Side-chain chemistry in a minibinder against bacterial acylphosphatase

This site on a bacterial acylphosphatase posed a mixed chemical problem: exposed aromatic and aliphatic side chains lay among charged ones, so a binder had to cover greasy surface without stranding charges away from water. All structures and binding effects here were computed, not measured, and remain predictions however reasonable they look.

Target sequence: MNDIQAEIIQVYGKVQGVFYRKSTLIEAKKLGLCGWVKNREDGSVQIFAEGSARQLEDLKRWCKKGPAQADVQELISESAPAQFYKSFEIEYSH

Starting binder, 65 residues: QNYELIFKEKAKEIKRGKAKEIVKELRDALKNFKGKAREELISNLKYYKDKISPEFKKVVDKALQ

Here is the predicted structure of the unmutated complex.
Amino acid sequence: MNDIQAEIIQVYGKVQGVFYRKSTLIEAKKLGLCGWVKNREDGSVQIFAEGSARQLEDLKRWCKKGPAQADVQELISESAPAQFYKSFEIEYSH
Amino acid sequence: QNYELIFKEKAKEIKRGKAKEIVKELRDALKNFKGKAREELISNLKYYKDKISPEFKKVVDKALQ
Repeated sequence: MNDIQAEIIQVYGKVQGVFYRKSTLIEAKKLGLCGWVKNREDGSVQIFAEGSARQLEDLKRWCKKGPAQADVQELISESAPAQFYKSFEIEYSH
Repeated sequence: QNYELIFKEKAKEIKRGKAKEIVKELRDALKNFKGKAREELISNLKYYKDKISPEFKKVVDKALQ
């Protein structure tokens, strides 16, 4: 049985221009997650991640801190349909 | 900050045609990092620009202009 879960995670605060996306990519790959991360026009970072429940919890725990120069003020997550991505990538579109 | 891993990932994105995006990202970081953190970023950019790829070096040189 394939036990893939997926979530949309939205991160607010001082999170753009501080290497947040690259750091998320590195962490997601380390954890074994697939999906994507992008900057939004409102200054937030949005992540789609899929994997096990444990992998997703570990990613969210990391996201609450982020890279050293980030200042995360709020993190909101919700379930999403799995898309079965084969990698974790940075998306450069809005 | 694990600058080596961050810069190696940026170099991969440069080879995938994202050089302009990476220049902007480095310039944004140079505006946002202050004091000792900014000095550390600049030092690591200078150290790694000759150690990863020629494409990365060109991007770093442009960002440091």

Each step applied edits to the best design so far, called the reference. Residues belong to the binder unless identified as the target's.

Step 1 was E13I/D28P. E13 in helix 1 rested against target Y92, and D28 in helix 2 grazed target G17. The pair was predicted to be severely damaging. No reliable binding arrangement emerged, possibly because proline disrupted the helix, though losing the polar glutamate may also have mattered.

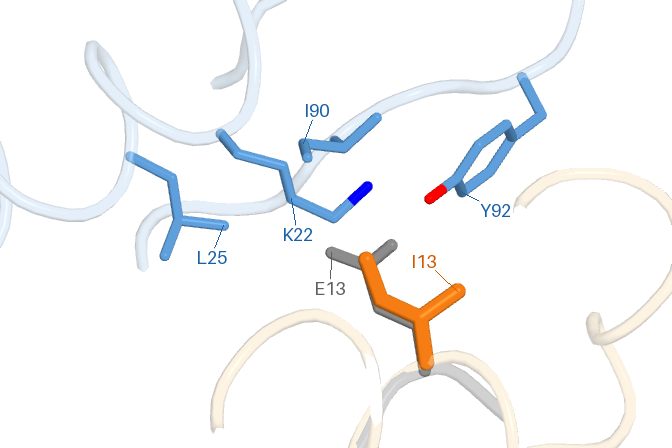
E13I overlaid on the reference pose, with the old side chain gray, the new one orange and target K22, L25, I90 and Y92 blue. In every panel, a dashed line is a polar contact in that particular model; a bond that most other predictions lack is treated as absent in the text.

Step 2, I22A/F33M, changed a helix 2 residue that skimmed target K22 and Y92, and a loop residue nestled against target V18, F19 and Q69. Predicted affinity fell. The complex was too uncertain to read, but both edits plausibly removed supporting hydrophobic bulk.

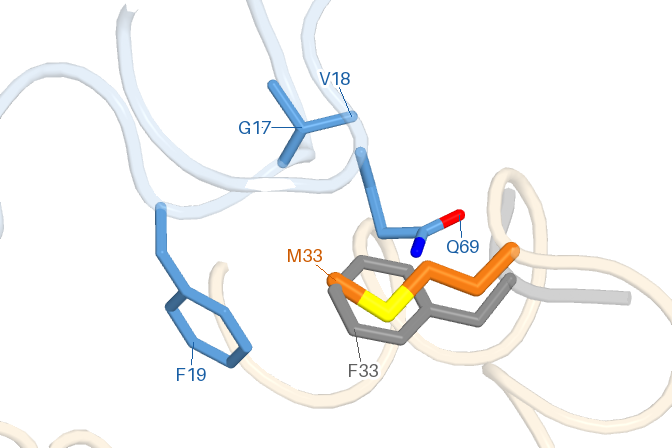
F33M beside target G17, V18, F19 and Q69.

Step 3 tried I6E/L26F. I6 in helix 1 lay against target F19 and I26, and L26 in helix 2 met the same ring. Computed binding went down sharply, leaving no dependable placement. A carboxylate would be costly to bury there, and phenylalanine may have crowded its neighbors.

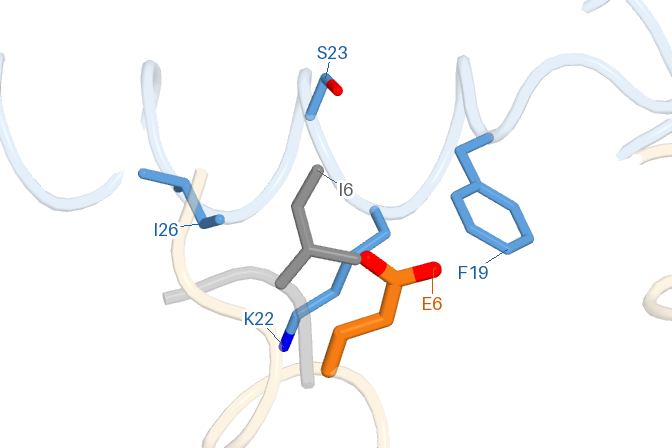
I6E near target F19, K22, S23 and I26.

Step 4 combined E9Y/E13I in helix 1. E9 touched target L25 and I26 and formed a salt bridge with target K29, while E13 met target Y92. The variant was expected to be a much weaker binder. Its position was unresolved; removing acids facing a lysine-rich target helix was one possible cause.

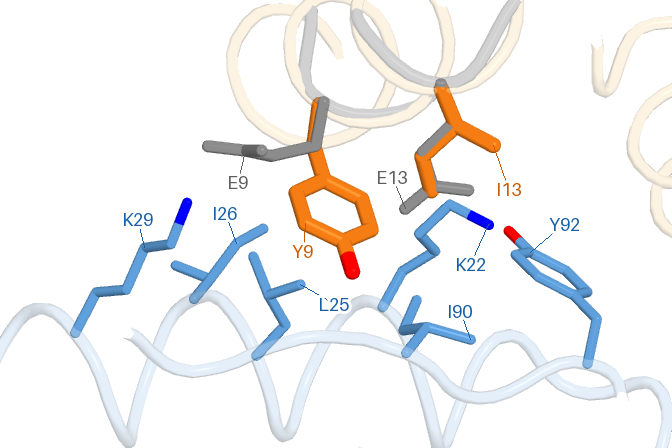
E9Y/E13I overlaid on the reference pose, with target L25, I26, K29 and Y92.

Step 5 was R16Y/K18Y. R16 in helix 1 paired with target E89, and K18 in helix 2 leaned on target Y92. These edits were expected to hurt. No trustworthy contacts could be assigned, although tyrosine could not have preserved arginine's salt bridge.

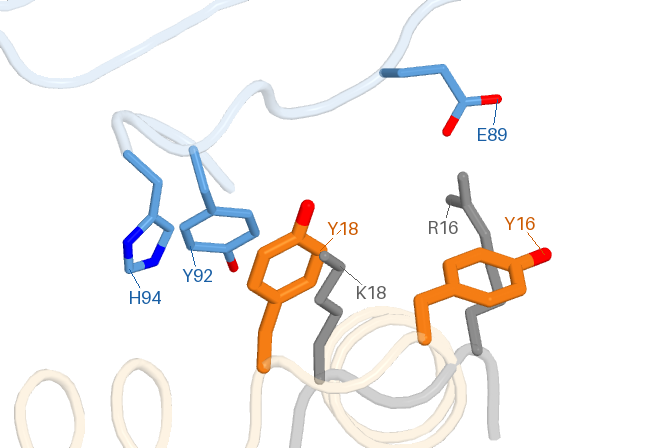
R16Y/K18Y with target E89, Y92 and H94.

Step 6, I22L/A37L, altered light contacts: I22 with target K22 and Y92, and A37 in helix 3 with target Q69. Predicted affinity fell steeply, and the binder found no convincing position. Such faint original contacts did not explain so large a loss.

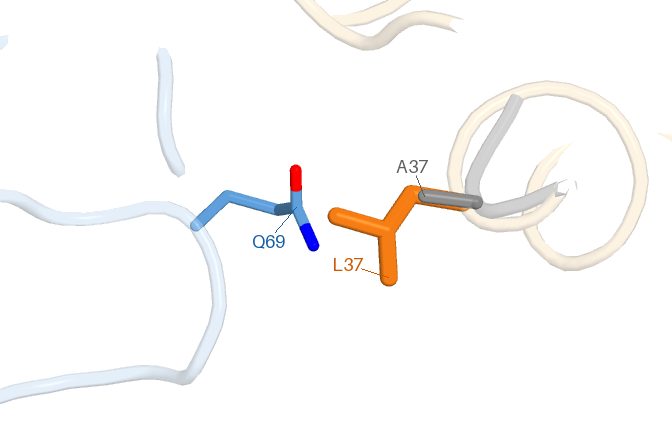
A37L overlaid on the reference pose, beside target Q69.

Step 7 introduced R16N/E21A. R16 bridged to target E89, while E21 in helix 2 lay along target Y92. The combination was predicted to be damaging. Its geometry remained uncertain, but the shorter side chains may have fallen short of their partners.

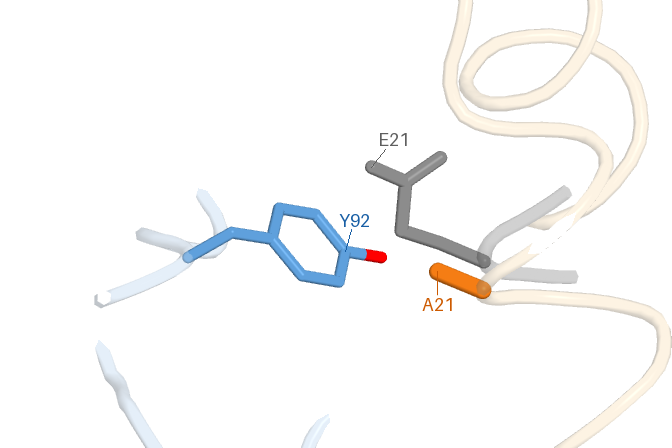
E21A beside target Y92.

Step 8 made I22L/D28N in helix 2, where I22 brushed target K22 and Y92 and D28 brushed target G17. Computed binding went far down, with no credible complex to inspect. I22L was shared with step 6, suggesting that leucine fitted poorly, but it was never tested alone.

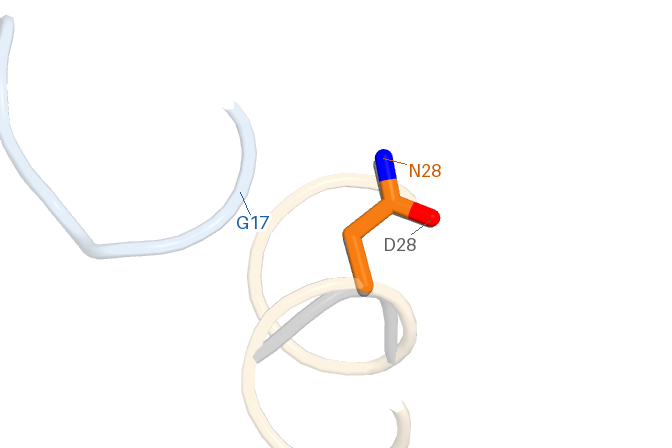
D28N overlaid on the reference pose, beside target G17.

Step 9 was K10L/L41F. K10 in helix 1 touched target F19 and K22, placing like charges close together, and L41 in helix 3 also met target F19. Predicted affinity rose greatly, and this became the reference. L10 and F41 kept those packing partners. Elsewhere, Q1 gained a hydrogen bond to the backbone of target A68, the N32 backbone gained one to target K14, and E9 lost its bridge to target K29. Leucine probably preserved lysine's greasy contact without the repulsion, though the step did not separate the edits.

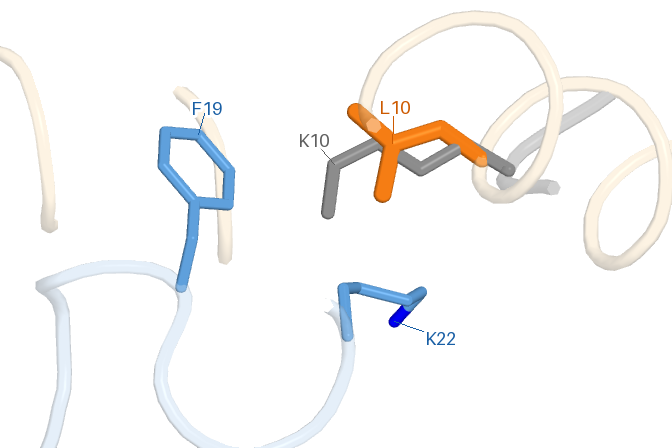
K10L with target F19 and K22.

Step 10, I22Q/F41L, replaced the isoleucine that just reached target K22 and Y92, and returned the phenylalanine touching target F19 to leucine. It was predicted to be advantageous and became the reference, now carrying K10L/I22Q. Q22 hydrogen bonded to target K22 and Y92, L41 still met target F19, and the bond to target K14 disappeared. An amide plausibly suited the neighboring amine and hydroxyl better than a hydrocarbon did. F41 was evidently dispensable in this combination.

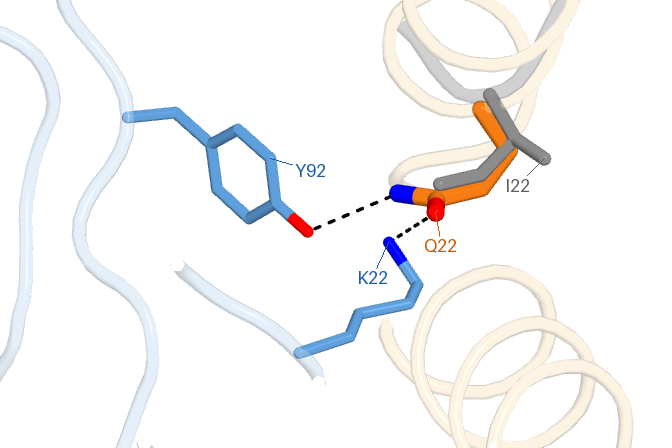
I22Q with target K22 and Y92.

Step 11 tried E13K/Q22H. E13 contacted and hydrogen bonded to target Y92, close to the like charge of target E89; Q22 bonded to target K22 and Y92. The pair was expected to hurt badly. No clear binding mode remained. Lysine may have been repelled by target K22, and histidine may have missed glutamine's bonding geometry.

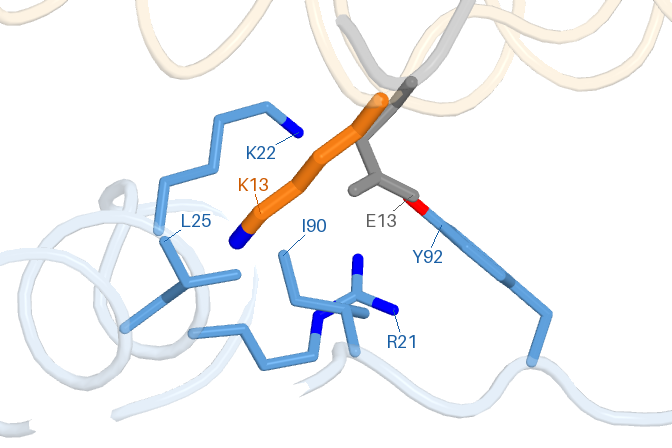
E13K overlaid on the reference pose, with target R21, K22, L25, I90 and Y92.

Step 12, I6H/E21K, changed residues lying against target F19 and Y92, respectively. Computed binding went down. H6 now touched target K22 and I26 and hydrogen bonded to target S23, K21 stayed on target Y92, and E25 lost its packing against target K22. The new bond perhaps failed to repay the lost nonpolar contact, and the charge reversal may have added a cost.

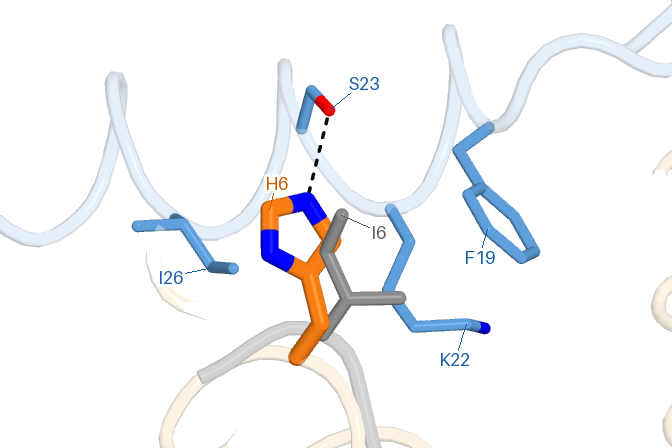
I6H among target F19, K22, S23 and I26.

Step 13 was E9D/E25F. In this reference E9 touched target L25 and I26 and bridged to target K29. E25 in helix 2 lay against target F19 and K22, forming a salt bridge with the latter. The result was expected to be a weaker binder. D9 paired with target K22 instead, and F25 spread across target R21, K22, I90 and Y92. That broader coverage apparently could not replace the glutamates' combination of reach and charge.

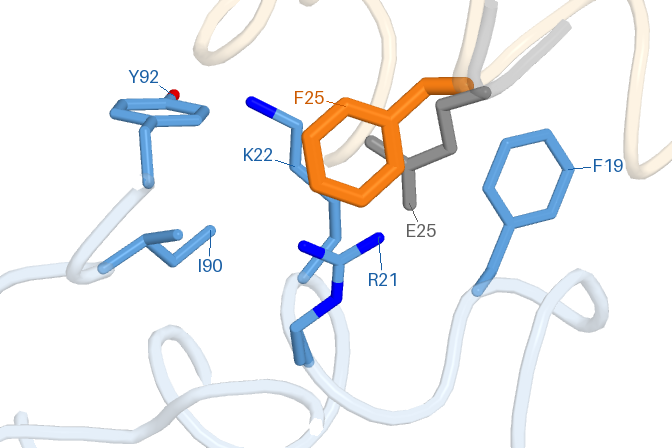
E25F with target F19, R21, K22, I90 and Y92.

Step 14 made E13I/A37Y, with E13 touching and hydrogen bonding to target Y92 and A37 resting on target Q69. Predicted affinity fell. Both replacements kept their packing partners, but isoleucine could not make the hydrogen bond. Lost polarity or tyrosine's bulk could have been responsible.

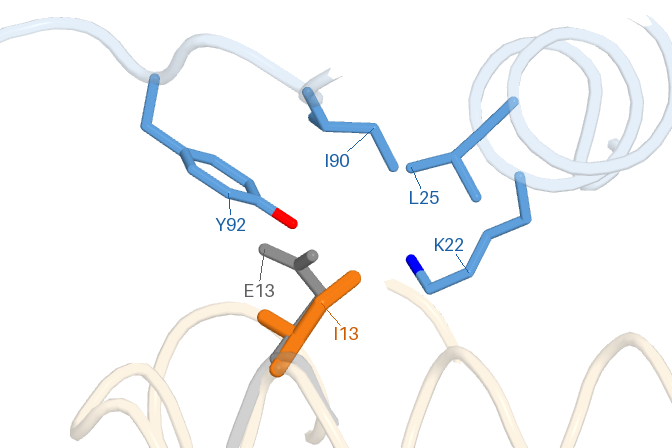
E13I near target K22, L25, I90 and Y92.

Step 15, Y3K/E21L, changed a helix 1 residue glancing off target F19 and the glutamate alongside target Y92. It was predicted to be tolerated, without a gain, so the reference stayed. K3 had no consistent target contact, while L21 kept the contact with the tyrosine, suggesting that position 21 needed no charge. E13 lost its hydrogen bond to target Y92, so that particular bond seemed dispensable.

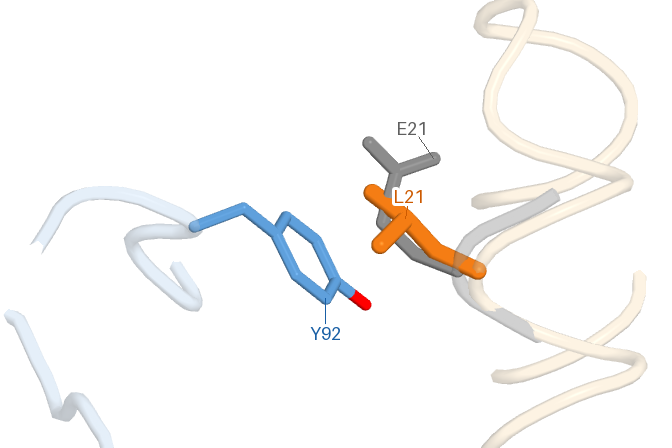
E21L beside target Y92.

Step 16 tried Y3L/E13Y. Y3 grazed target F19, and E13 bonded to target Y92 near the acidic target E89. Computed binding was essentially unchanged, and neither edit was kept. L3 settled against target F19. Y13 touched target L25, I90 and Y92 and hydrogen bonded to target E89 and the backbone of target I90. The richer contacts did not explain the lack of improvement.

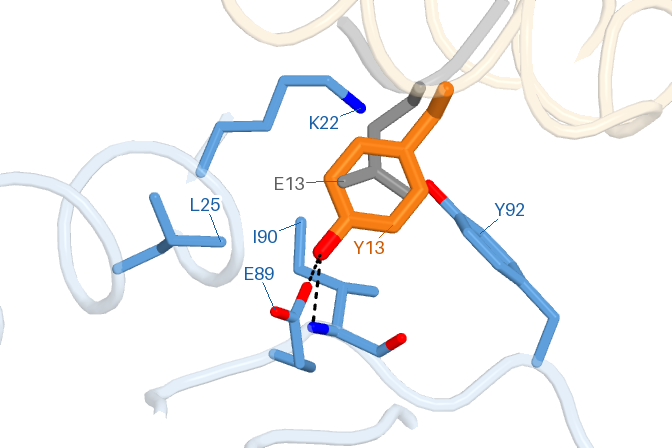
E13Y among target K22, L25, E89, I90 and Y92.

Step 17 was Q1F/E21Q. The terminal Q1 loosely approached target V18, F19, S23 and P67 through Q69, while E21 met target Y92. Predicted affinity held about level, leaving the reference in place. F1 lay against target F19, P67, A68 and Q69, Q21 stayed on target Y92, and I6 added contact with target K22 and I26. Ordering a flexible terminus may have offset the extra packing.

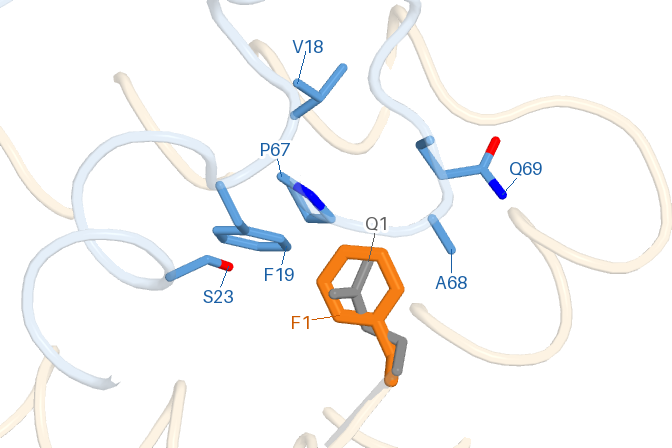
Q1F near target F19, P67, A68 and Q69.

Step 18, E13V/L41F, replaced the glutamate bonded to target Y92 and the leucine against target F19. The pair was predicted to be damaging. Both new residues retained those packing partners, without the hydrogen bond. Since F41 had appeared in a favorable pair, suspicion fell more on valine, which, like isoleucine, is nonpolar, beta-branched and less suited to helices.

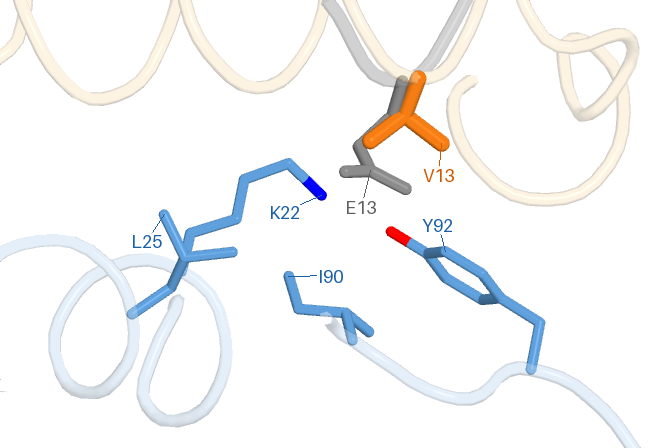
E13V near target K22, L25, I90 and Y92.

The best design was the step 10 reference, K10L/I22Q relative to the start. It was expected to be a much stronger binder than the starting design, and its interface was modelled with confidence.

Final sequence: QNYELIFKELAKEIKRGKAKEQVKELRDALKNFKGKAREELISNLKYYKDKISPEFKKVVDKALQ

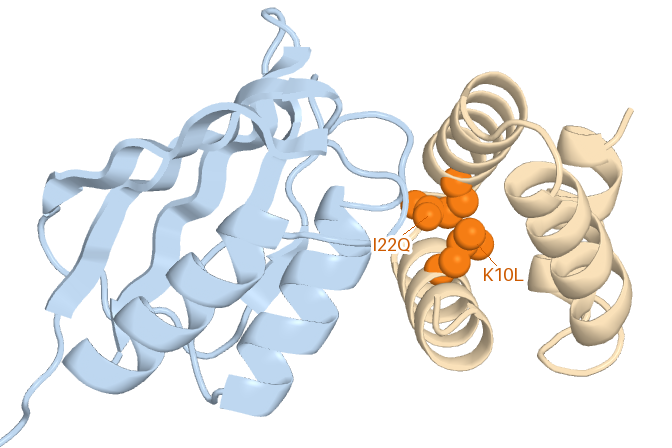
The final complex, with the target pale blue, the binder pale orange and the changed side chains L10 and Q22 as orange spheres.

Overall, the predictions favored a hydrophobic cradle of I6, L26, A29, F33 and L41 around target F19, with L5 against target I26. Around target K22 they favored a neutral aliphatic residue at position 10, glutamate at 25, and glutamine at 22, which also reached target Y92. Long charged side chains suited the edges, with E9 facing target K29 and R16 facing target E89. Position 13 did best with glutamate or tyrosine, while positions 1, 3 and 21 accepted some changes without benefit.

Because the edits came in pairs, the warnings were less certain. The predictions disfavored positive charge near target K22, polar replacements for I6, isoleucine or valine at 13, alanine, leucine or histidine at 22, proline within helix 2, and giving up salt bridges for aromatic bulk.